Nanobody variants against a Syntrophomonadaceae DUF2007 protein

The nanobody covered a largely hydrophobic helical face, with an adjoining strand, on a DUF2007 domain-containing protein from a Syntrophomonadaceae bacterium. All structures and outcomes here were computed, and none was tested experimentally.

Target, possibly one domain of the full protein: MNCPQCKQRLTSQSLTCANCGYDINSANWVLLTKVYPPNDLVIESLLISYGILHKMIRHDIPQMPVTVGPLAEVKVMVPEQVLSEAQALLEEMSQESE

Starting binder: QVQLQESGGGLVQAGGSLRLSCAASGITSKFYVEAWYRQTPGKQRERIAIIDNRGITEYVDSVKGRFTISRDDAKNTMYLQMNSLIPEDTAVYYCNLVAGPYEPGSQFWGRGTQVTVSS

Predicted starting complex, target first:
Amino acid sequence: MNCPQCKQRLTSQSLTCANCGYDINSANWVLLTKVYPPNDLVIESLLISYGILHKMIRHDIPQMPVTVGPLAEVKVMVPEQVLSEAQALLEEMSQESE
Amino acid sequence: QVQLQESGGGLVQAGGSLRLSCAASGITSKFYVEAWYRQTPGKQRERIAIIDNRGITEYVDSVKGRFTISRDDAKNTMYLQMNSLIPEDTAVYYCNLVAGPYEPGSQFWGRGTQVTVSS
């Protein structure tokens, strides 16, 4: 994974970037997109391959209102600094599926 | 369009081995995930093995250590090596490919190949 601030490669378990001091725990996480399985697997693989720091928010055991869609929905979150980059990447990959 | 065709299924004695192949054509995406699923009549299709574009693999517990997924990128062919087969492995096996981040038109299936393990 790459630092959202300086783009240097993060160490395997660091909560803080060794190069610029960015604190991953204090990141402002924003929604990139919502997907359903199995498409979540492709997005995760893509983000890892491009070094884009992300979180996958899955419904494990929620009590969901009946007005909410299927429990399989996955929210893909990224630090705000990389939102535009991640969005452009997903758009490019969507066009390739044609 | 992406097209997938399985081969290598058949009848085998318990303890035996089979190697399934999934030939893919029409892939235009640089990023995709491939998987093997299996299904017995009246039950839900179960994903048993995954391989991503980096070659990272994942298996369900019931097949770990017995089954190996692999891919030959030059031939656009995915494999499932099945060892130490048991009667509970009897199913139709399907290859699956997901070629995009969003539905529709991103997921593709083969027609399936029957594997029968006799006791």

Numbering ran sequentially along each chain, not by an antibody scheme. In the starting design, the first lead, binder F31 lay against target L46, S49 and Y50, and binder V33 against L41 and V42. The binder's CDR3 stretched from target P38 and N39 across to T33, L90 and M93. Every mutation below was in the binder.

Variant 1. The entry for F31Y was a predicted loss of affinity. The CDR1 phenylalanine had rested on target L46, S49 and Y50, but with tyrosine the binder could not be placed reliably. The added hydroxyl may have been awkward in this particular arrangement. The starting design stayed in the lead.

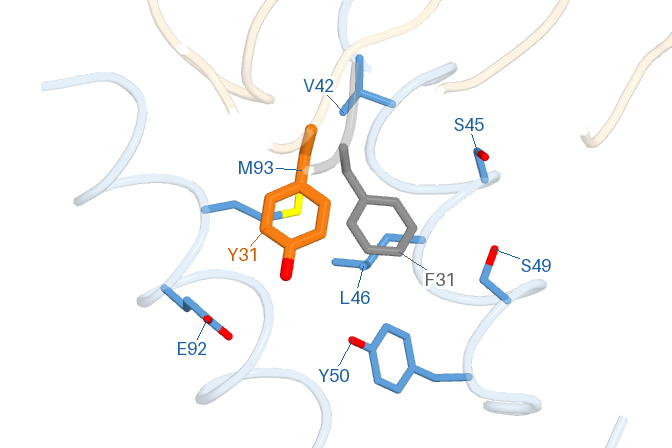
F31Y near target L46, S49 and Y50, with the old side chain gray, the new one orange and target residues blue. Here and below, any dashes link polar atoms that lie close in one sampled model; the text goes by what most predictions agree on, which may be fewer bonds.

Variant 2. Looked at F31V, V33W and N53L, which were predicted to reduce binding sharply. No dependable complex emerged. Valine shortened the side chain facing target L46 and Y50, while tryptophan added bulk beside L41 and V42, and either could have spoiled the fit. Binder N53 had made no lasting contact. The lead was unchanged.

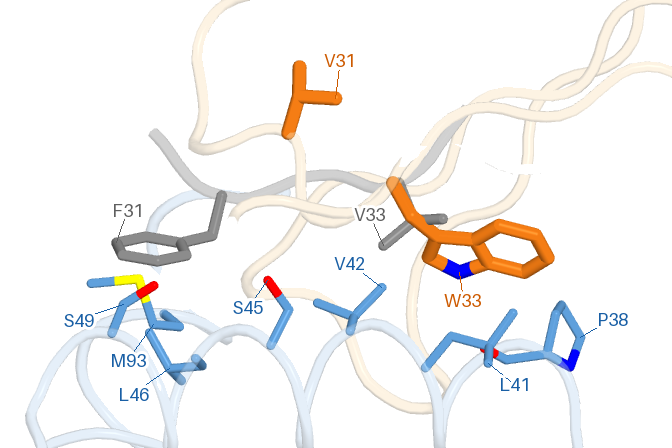
F31V and V33W, overlaid on the earlier pose, near target L41, V42 and L46.

Variant 3. With F31L, I50L and R54F, the binder was expected to bind the target far less readily. Its position became uncertain. In CDR2, I50 had only grazed target L41, and R54 had brushed S45, I48 and S49. Removing the well-seated F31 ring was therefore the likeliest cause, though it was not isolated. None was kept.

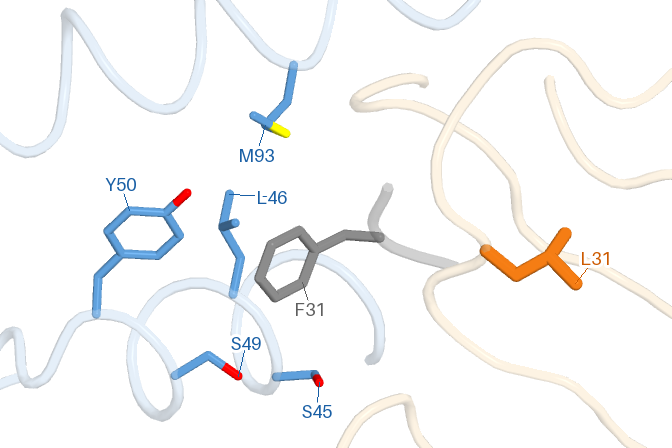
F31L, overlaid on the earlier pose, near target L46, S49 and Y50.

Variant 4. According to the prediction, the I56N, V98I and P101L variant bound better than the current lead. Binder I56 had held no stable contact, whereas N56 hydrogen-bonded to target S49. In CDR3, I98 kept target P38 and V42 and exchanged N39 for L41. Binder L101 retained proline's contacts with I43, L90, M93 and S94 and added V42 and L46. Larger aliphatic groups plausibly filled the hydrophobic face better while the amide suited a serine, but credit could not be divided. All three were carried forward.

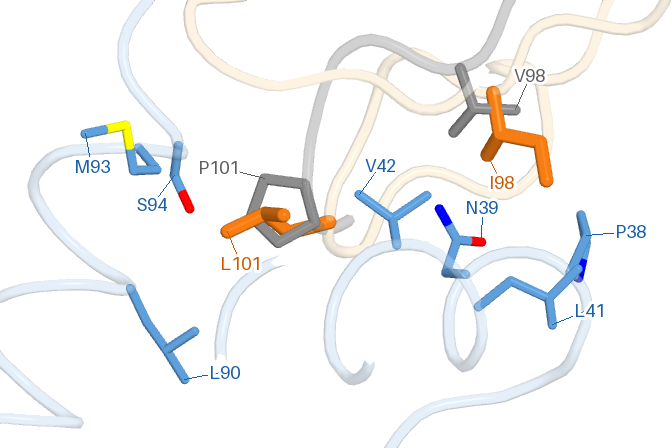
P101L and V98I among target P38, L41, V42, L90 and M93.

Variant 5. When R54V was introduced, the modelled complex was tighter. Arginine had hydrogen-bonded to target S49 and Y50 in the current lead, and valine simply packed against both. Binder N56 lost its bond to S49, while D52 gained packing on S45. Binder K30 gave up packing on target Q95 and E96 for a salt bridge to E92 and a backbone hydrogen bond to Q95. The compact side chain may have let both loops settle more favorably. This became the current lead.

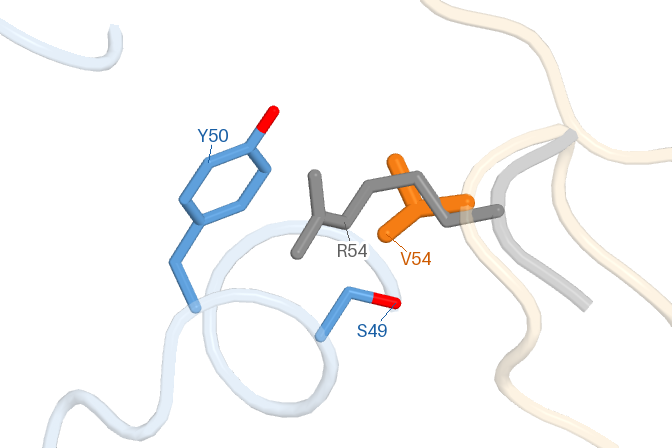
R54V beside target S49 and Y50.

Variant 6. After T28A, F31S and Q107S, the binder was predicted to show a large loss in affinity relative to the current lead. No trustworthy pose was found. Binder F31 had by now sat among target V42, S45, L46 and M93, a patch that serine could hardly fill. Binder Q107 had leaned on P38, and T28 had bonded to S97 through its backbone, which alanine could in principle also do. The set was dropped.

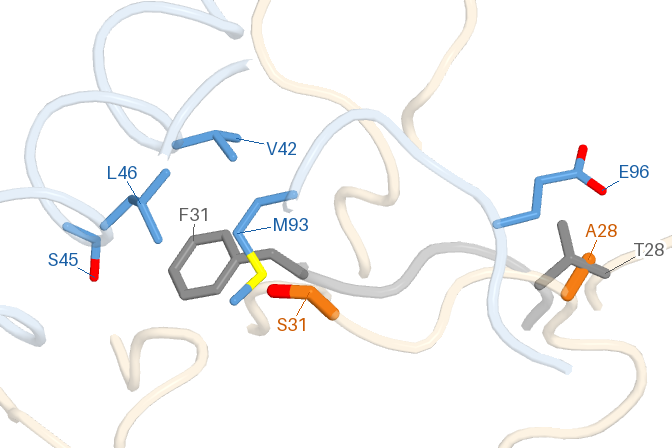
F31S and T28A, overlaid on the earlier pose, with target V42, L46, M93 and E96.

Variant 7. The entry for D52S, I98F and L101K was a steep predicted loss of affinity. The binder had no well-defined placement. Lysine put a charge where leucine had met target I43, L46, L90 and M93, probably a costly exchange. Phenylalanine may also have crowded P38 and V42, and serine removed the carboxylate that had bonded to S45 and S49. The lead stood.

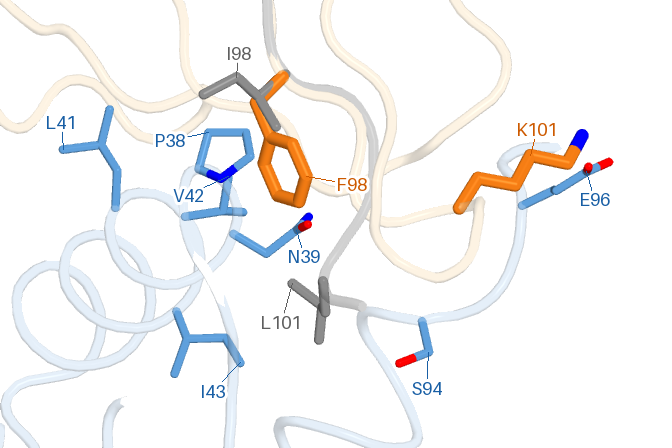
L101K and I98F, overlaid on the earlier pose, near target P38, V42, I43 and S94.

Variant 8. Looked at I50T, G100S and E103D, and the predicted call was much reduced binding. The smaller, polar T50 no longer held target L41. Binder S100 kept glycine's backbone hydrogen bond to N39, D103 added another, and L101 picked up V42. However, binder T28, S29 and K30 lost their backbone bonds to target S97 and Q95. The extra bond in CDR3 apparently could not offset these losses, and nothing was kept.

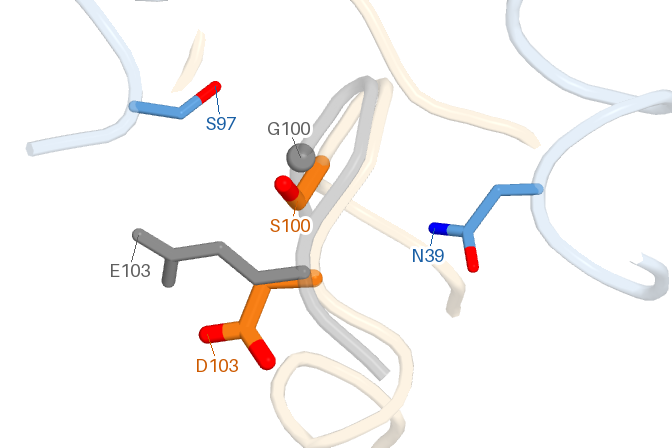
G100S and E103D with target N39 and S97.

Variant 9. Carrying D52S, N56S and Y102S, the binder was expected to engage the target much less readily. Both new CDR2 serines hydrogen-bonded to target S49, but the bonds that D52 and N56 had made to S45 were gone. Binder S102 lost tyrosine's hydrogen bond to T33 and its packing on T33 and I43. Binder V33 and I50 also came off target L41, and V54 off Y50. Serine seemed too short to preserve this network. The lead was retained.

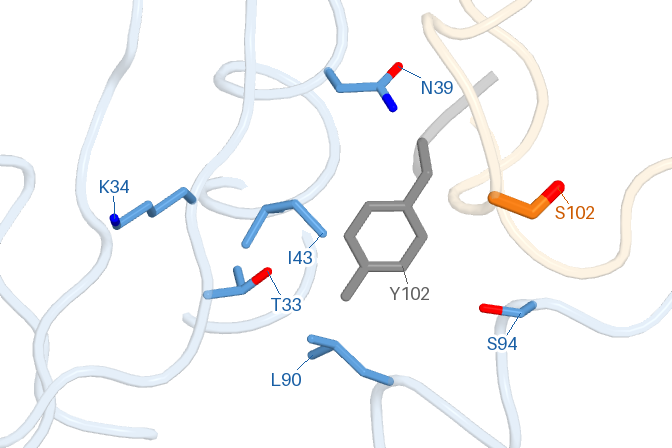
Y102S near target T33, N39 and I43.

Variant 10. According to the prediction, the S29L variant bound far worse than the current lead. This single CDR1 change left the complex without a reliable pose. Serine's only contact had been a backbone hydrogen bond to target S97, so the contacts did not explain the size of the loss. Leucine may have disturbed the loop's shape or crowded the target's C-terminal tail. S29 stayed.

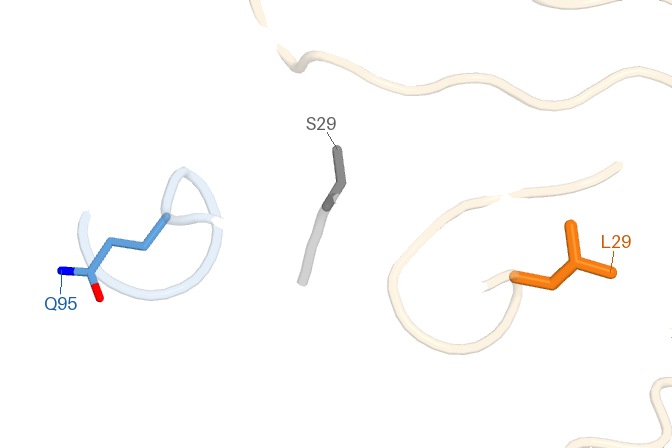
S29L, overlaid on the earlier pose, near target Q95.

Variant 11. When F31I, N56I and L101P were introduced, the modelled complex was much weaker. Its geometry was left unsettled. Binder F31 and L101 had shared target L46 and M93, so shrinking both probably underfilled the same patch. Isoleucine also could not reproduce the hydrogen bond from N56 to target S45. None went forward.

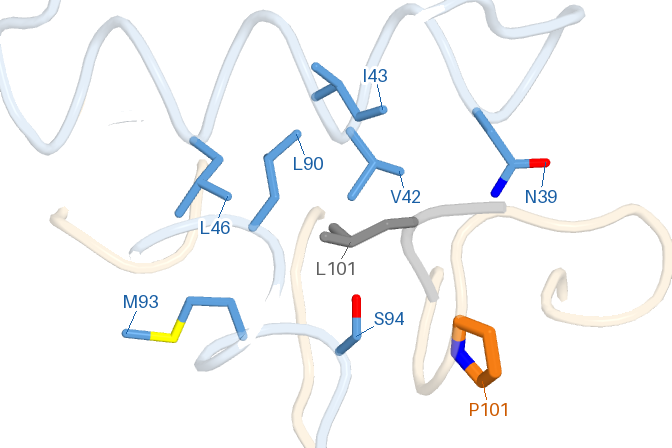
L101P, overlaid on the earlier pose, among target I43, L46, L90 and M93.

Variant 12. After D52L, P104K and S106N, the expected affinity fell far below that of the current lead. Binder L52 still packed on target S45 and made a backbone hydrogen bond there, but the bond to S49 disappeared. Neither K104 nor N106 found a steady partner. CDR1 lost its bonds to target S97 and the salt bridge to E92, suggesting that the binder had shifted. The lead did not change.

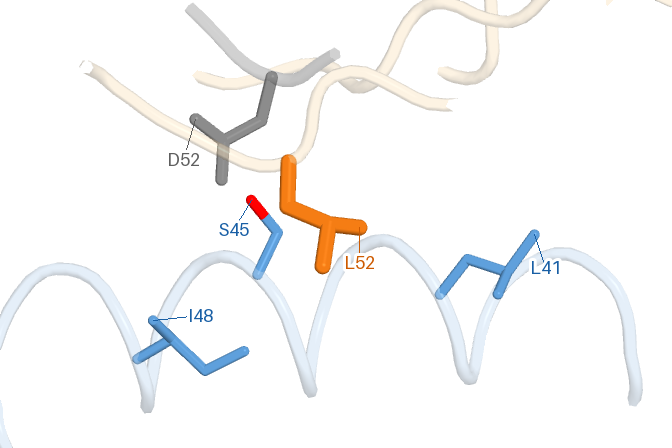
D52L near target L41, S45 and I48, with the old binder overlaid on the new pose.

Variant 13. The entry for K30R, D52F and E103D was a large predicted loss of affinity. Binder R30 paired with target E96 instead of E92 and lost the backbone bond to Q95. Binder F52 touched S45 without either of aspartate's hydrogen bonds. D103 gained a backbone bond to target N39, but F31 moved off V42 toward S49 and Y50, and both CDR1 bonds to S97 vanished. The new contacts seemed a poor trade, and the set was discarded.

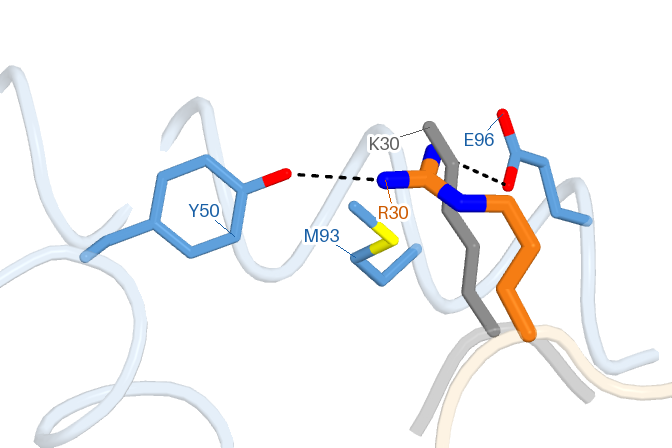
K30R near target Y50, M93 and E96, with the old binder overlaid on the new pose.

Variant 14. Looked at T28H, F31L and G55H, which were predicted to weaken binding greatly. No convincing arrangement was obtained. Leucine kept position 31 hydrophobic but lacked the broad ring that had covered target V42, L46 and M93. The histidines added bulk near target S97 and S49, so the cause remained ambiguous. The lead held.

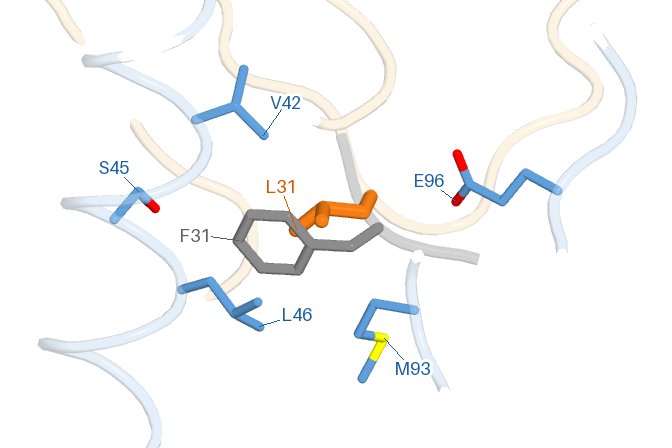
F31L among target V42, S45, L46 and M93.

Variant 15. With G100P, the binder was expected to bind far less readily. It could not be positioned with any certainty. Glycine had made a backbone hydrogen bond to target N39, which serine had preserved in variant 8. Proline lacks an amide hydrogen and restricts the backbone, so it may have broken that bond or bent CDR3. G100 was kept.

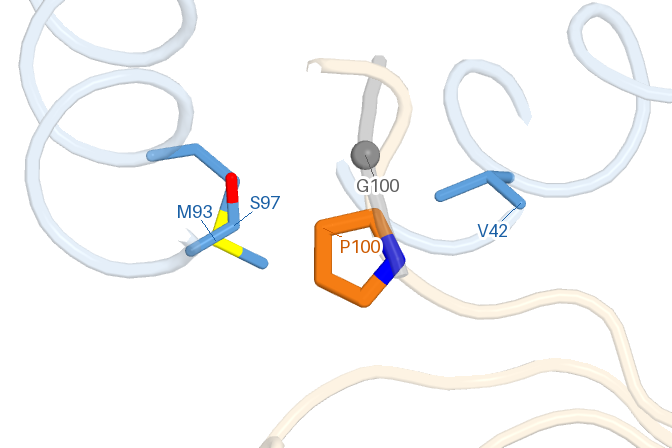
G100P with target V42, M93 and S97.

Variant 16. According to the prediction, F31Y bound about as well as the current lead. Tyrosine kept the ring's contacts with target V42, L46 and M93 and hydrogen-bonded to S45 and the backbone of L46. Meanwhile, binder V33 lost its packing on L41, and D52 its packing on S45, perhaps cancelling the benefit. Compared with variant 1, this suggested that tolerance of the hydroxyl depended on how the ring was seated. F31 remained.

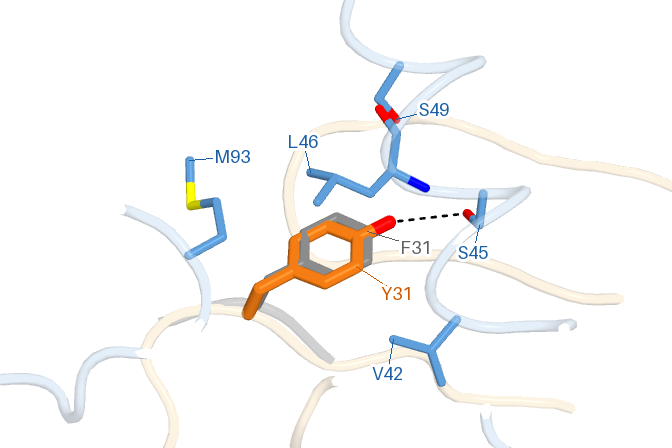
F31Y among target V42, S45, L46 and M93.

Variant 17. When V54R, N56I and I98V were introduced, the modelled complex was far weaker. These reversions left L101 as the only change from the start. Binder R54 regained hydrogen bonds to target S49 and Y50, while I56 touched S49 but lost S45 and I48. Binder V98 still met P38 and V42, though I50 lost its packing on L41 and D52 on S45. L101 alone thus did not account for the lead's predicted strength. The reversions were rejected.

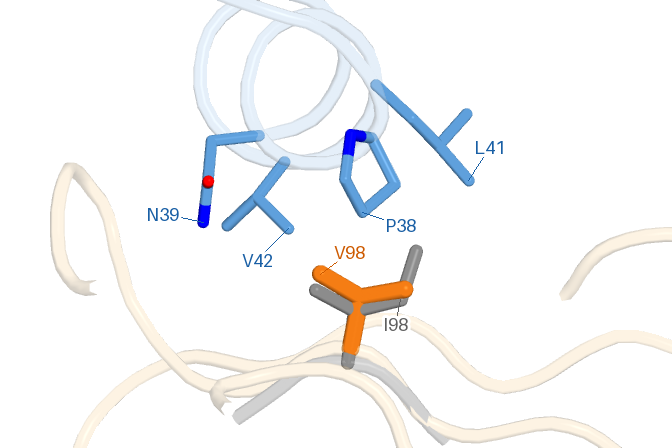
I98V near target P38, L41 and V42.

Variant 18. After D52Y, P104N and Q107W, the binder showed a large computed loss in affinity against the current lead. No credible pose remained. Tyrosine was probably too large to replace aspartate against target S45 and S49, and tryptophan may have crowded P38. Binder P104 had no regular partner but could have shaped CDR3. None was adopted.

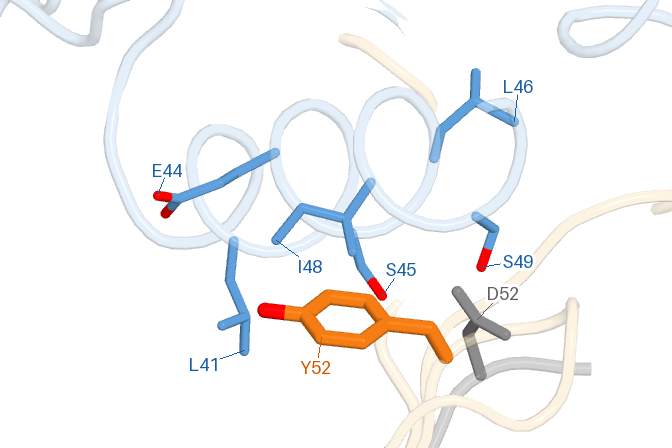
D52Y, overlaid on the earlier pose, near target S45, I48 and S49.

The best design was variant 5, carrying R54V, I56N, V98I and P101L. It was predicted to bind far better than the start, and its interface was modelled with confidence.

Final binder: QVQLQESGGGLVQAGGSLRLSCAASGITSKFYVEAWYRQTPGKQRERIAIIDNVGNTEYVDSVKGRFTISRDDAKNTMYLQMNSLIPEDTAVYYCNLIAGLYEPGSQFWGRGTQVTVSS

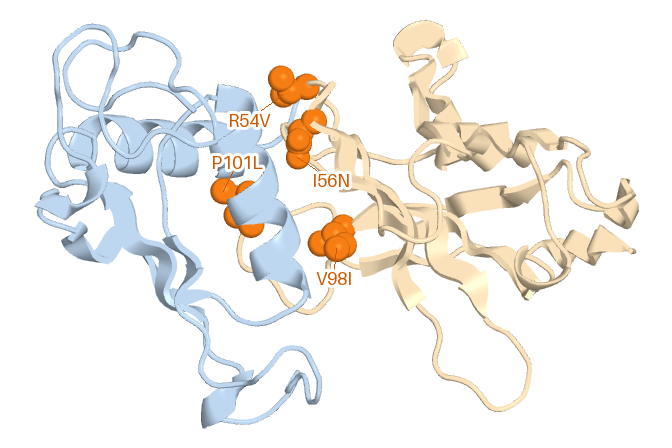
The whole final complex, with the target pale blue, the binder pale orange and side chains differing from the start as orange spheres.

The predictions favored a hydrophobic center on this target: an aromatic ring at binder position 31 and leucine at 101, sharing target L46 and M93, with V33, I50 and I98 covering the patch formed by P38, L41 and V42. Around it, they favored binder D52 and N56 as hydrogen-bond partners for the S45 and S49 edge, compact V54 against target Y50, and Y102 reaching T33. Binder G100 bonded to target N39, while T28, S29 and K30 held the target's C-terminal end through backbone bonds and a salt bridge to E92.

The clearest changes to avoid were leucine at binder position 29, proline at 100 and a return to arginine at 54, each supported by a single-mutation comparison. The predictions also disfavored a nonaromatic residue at 31, lysine at 101, serine at 102 and every replacement tried for D52, although these appeared only alongside other mutations.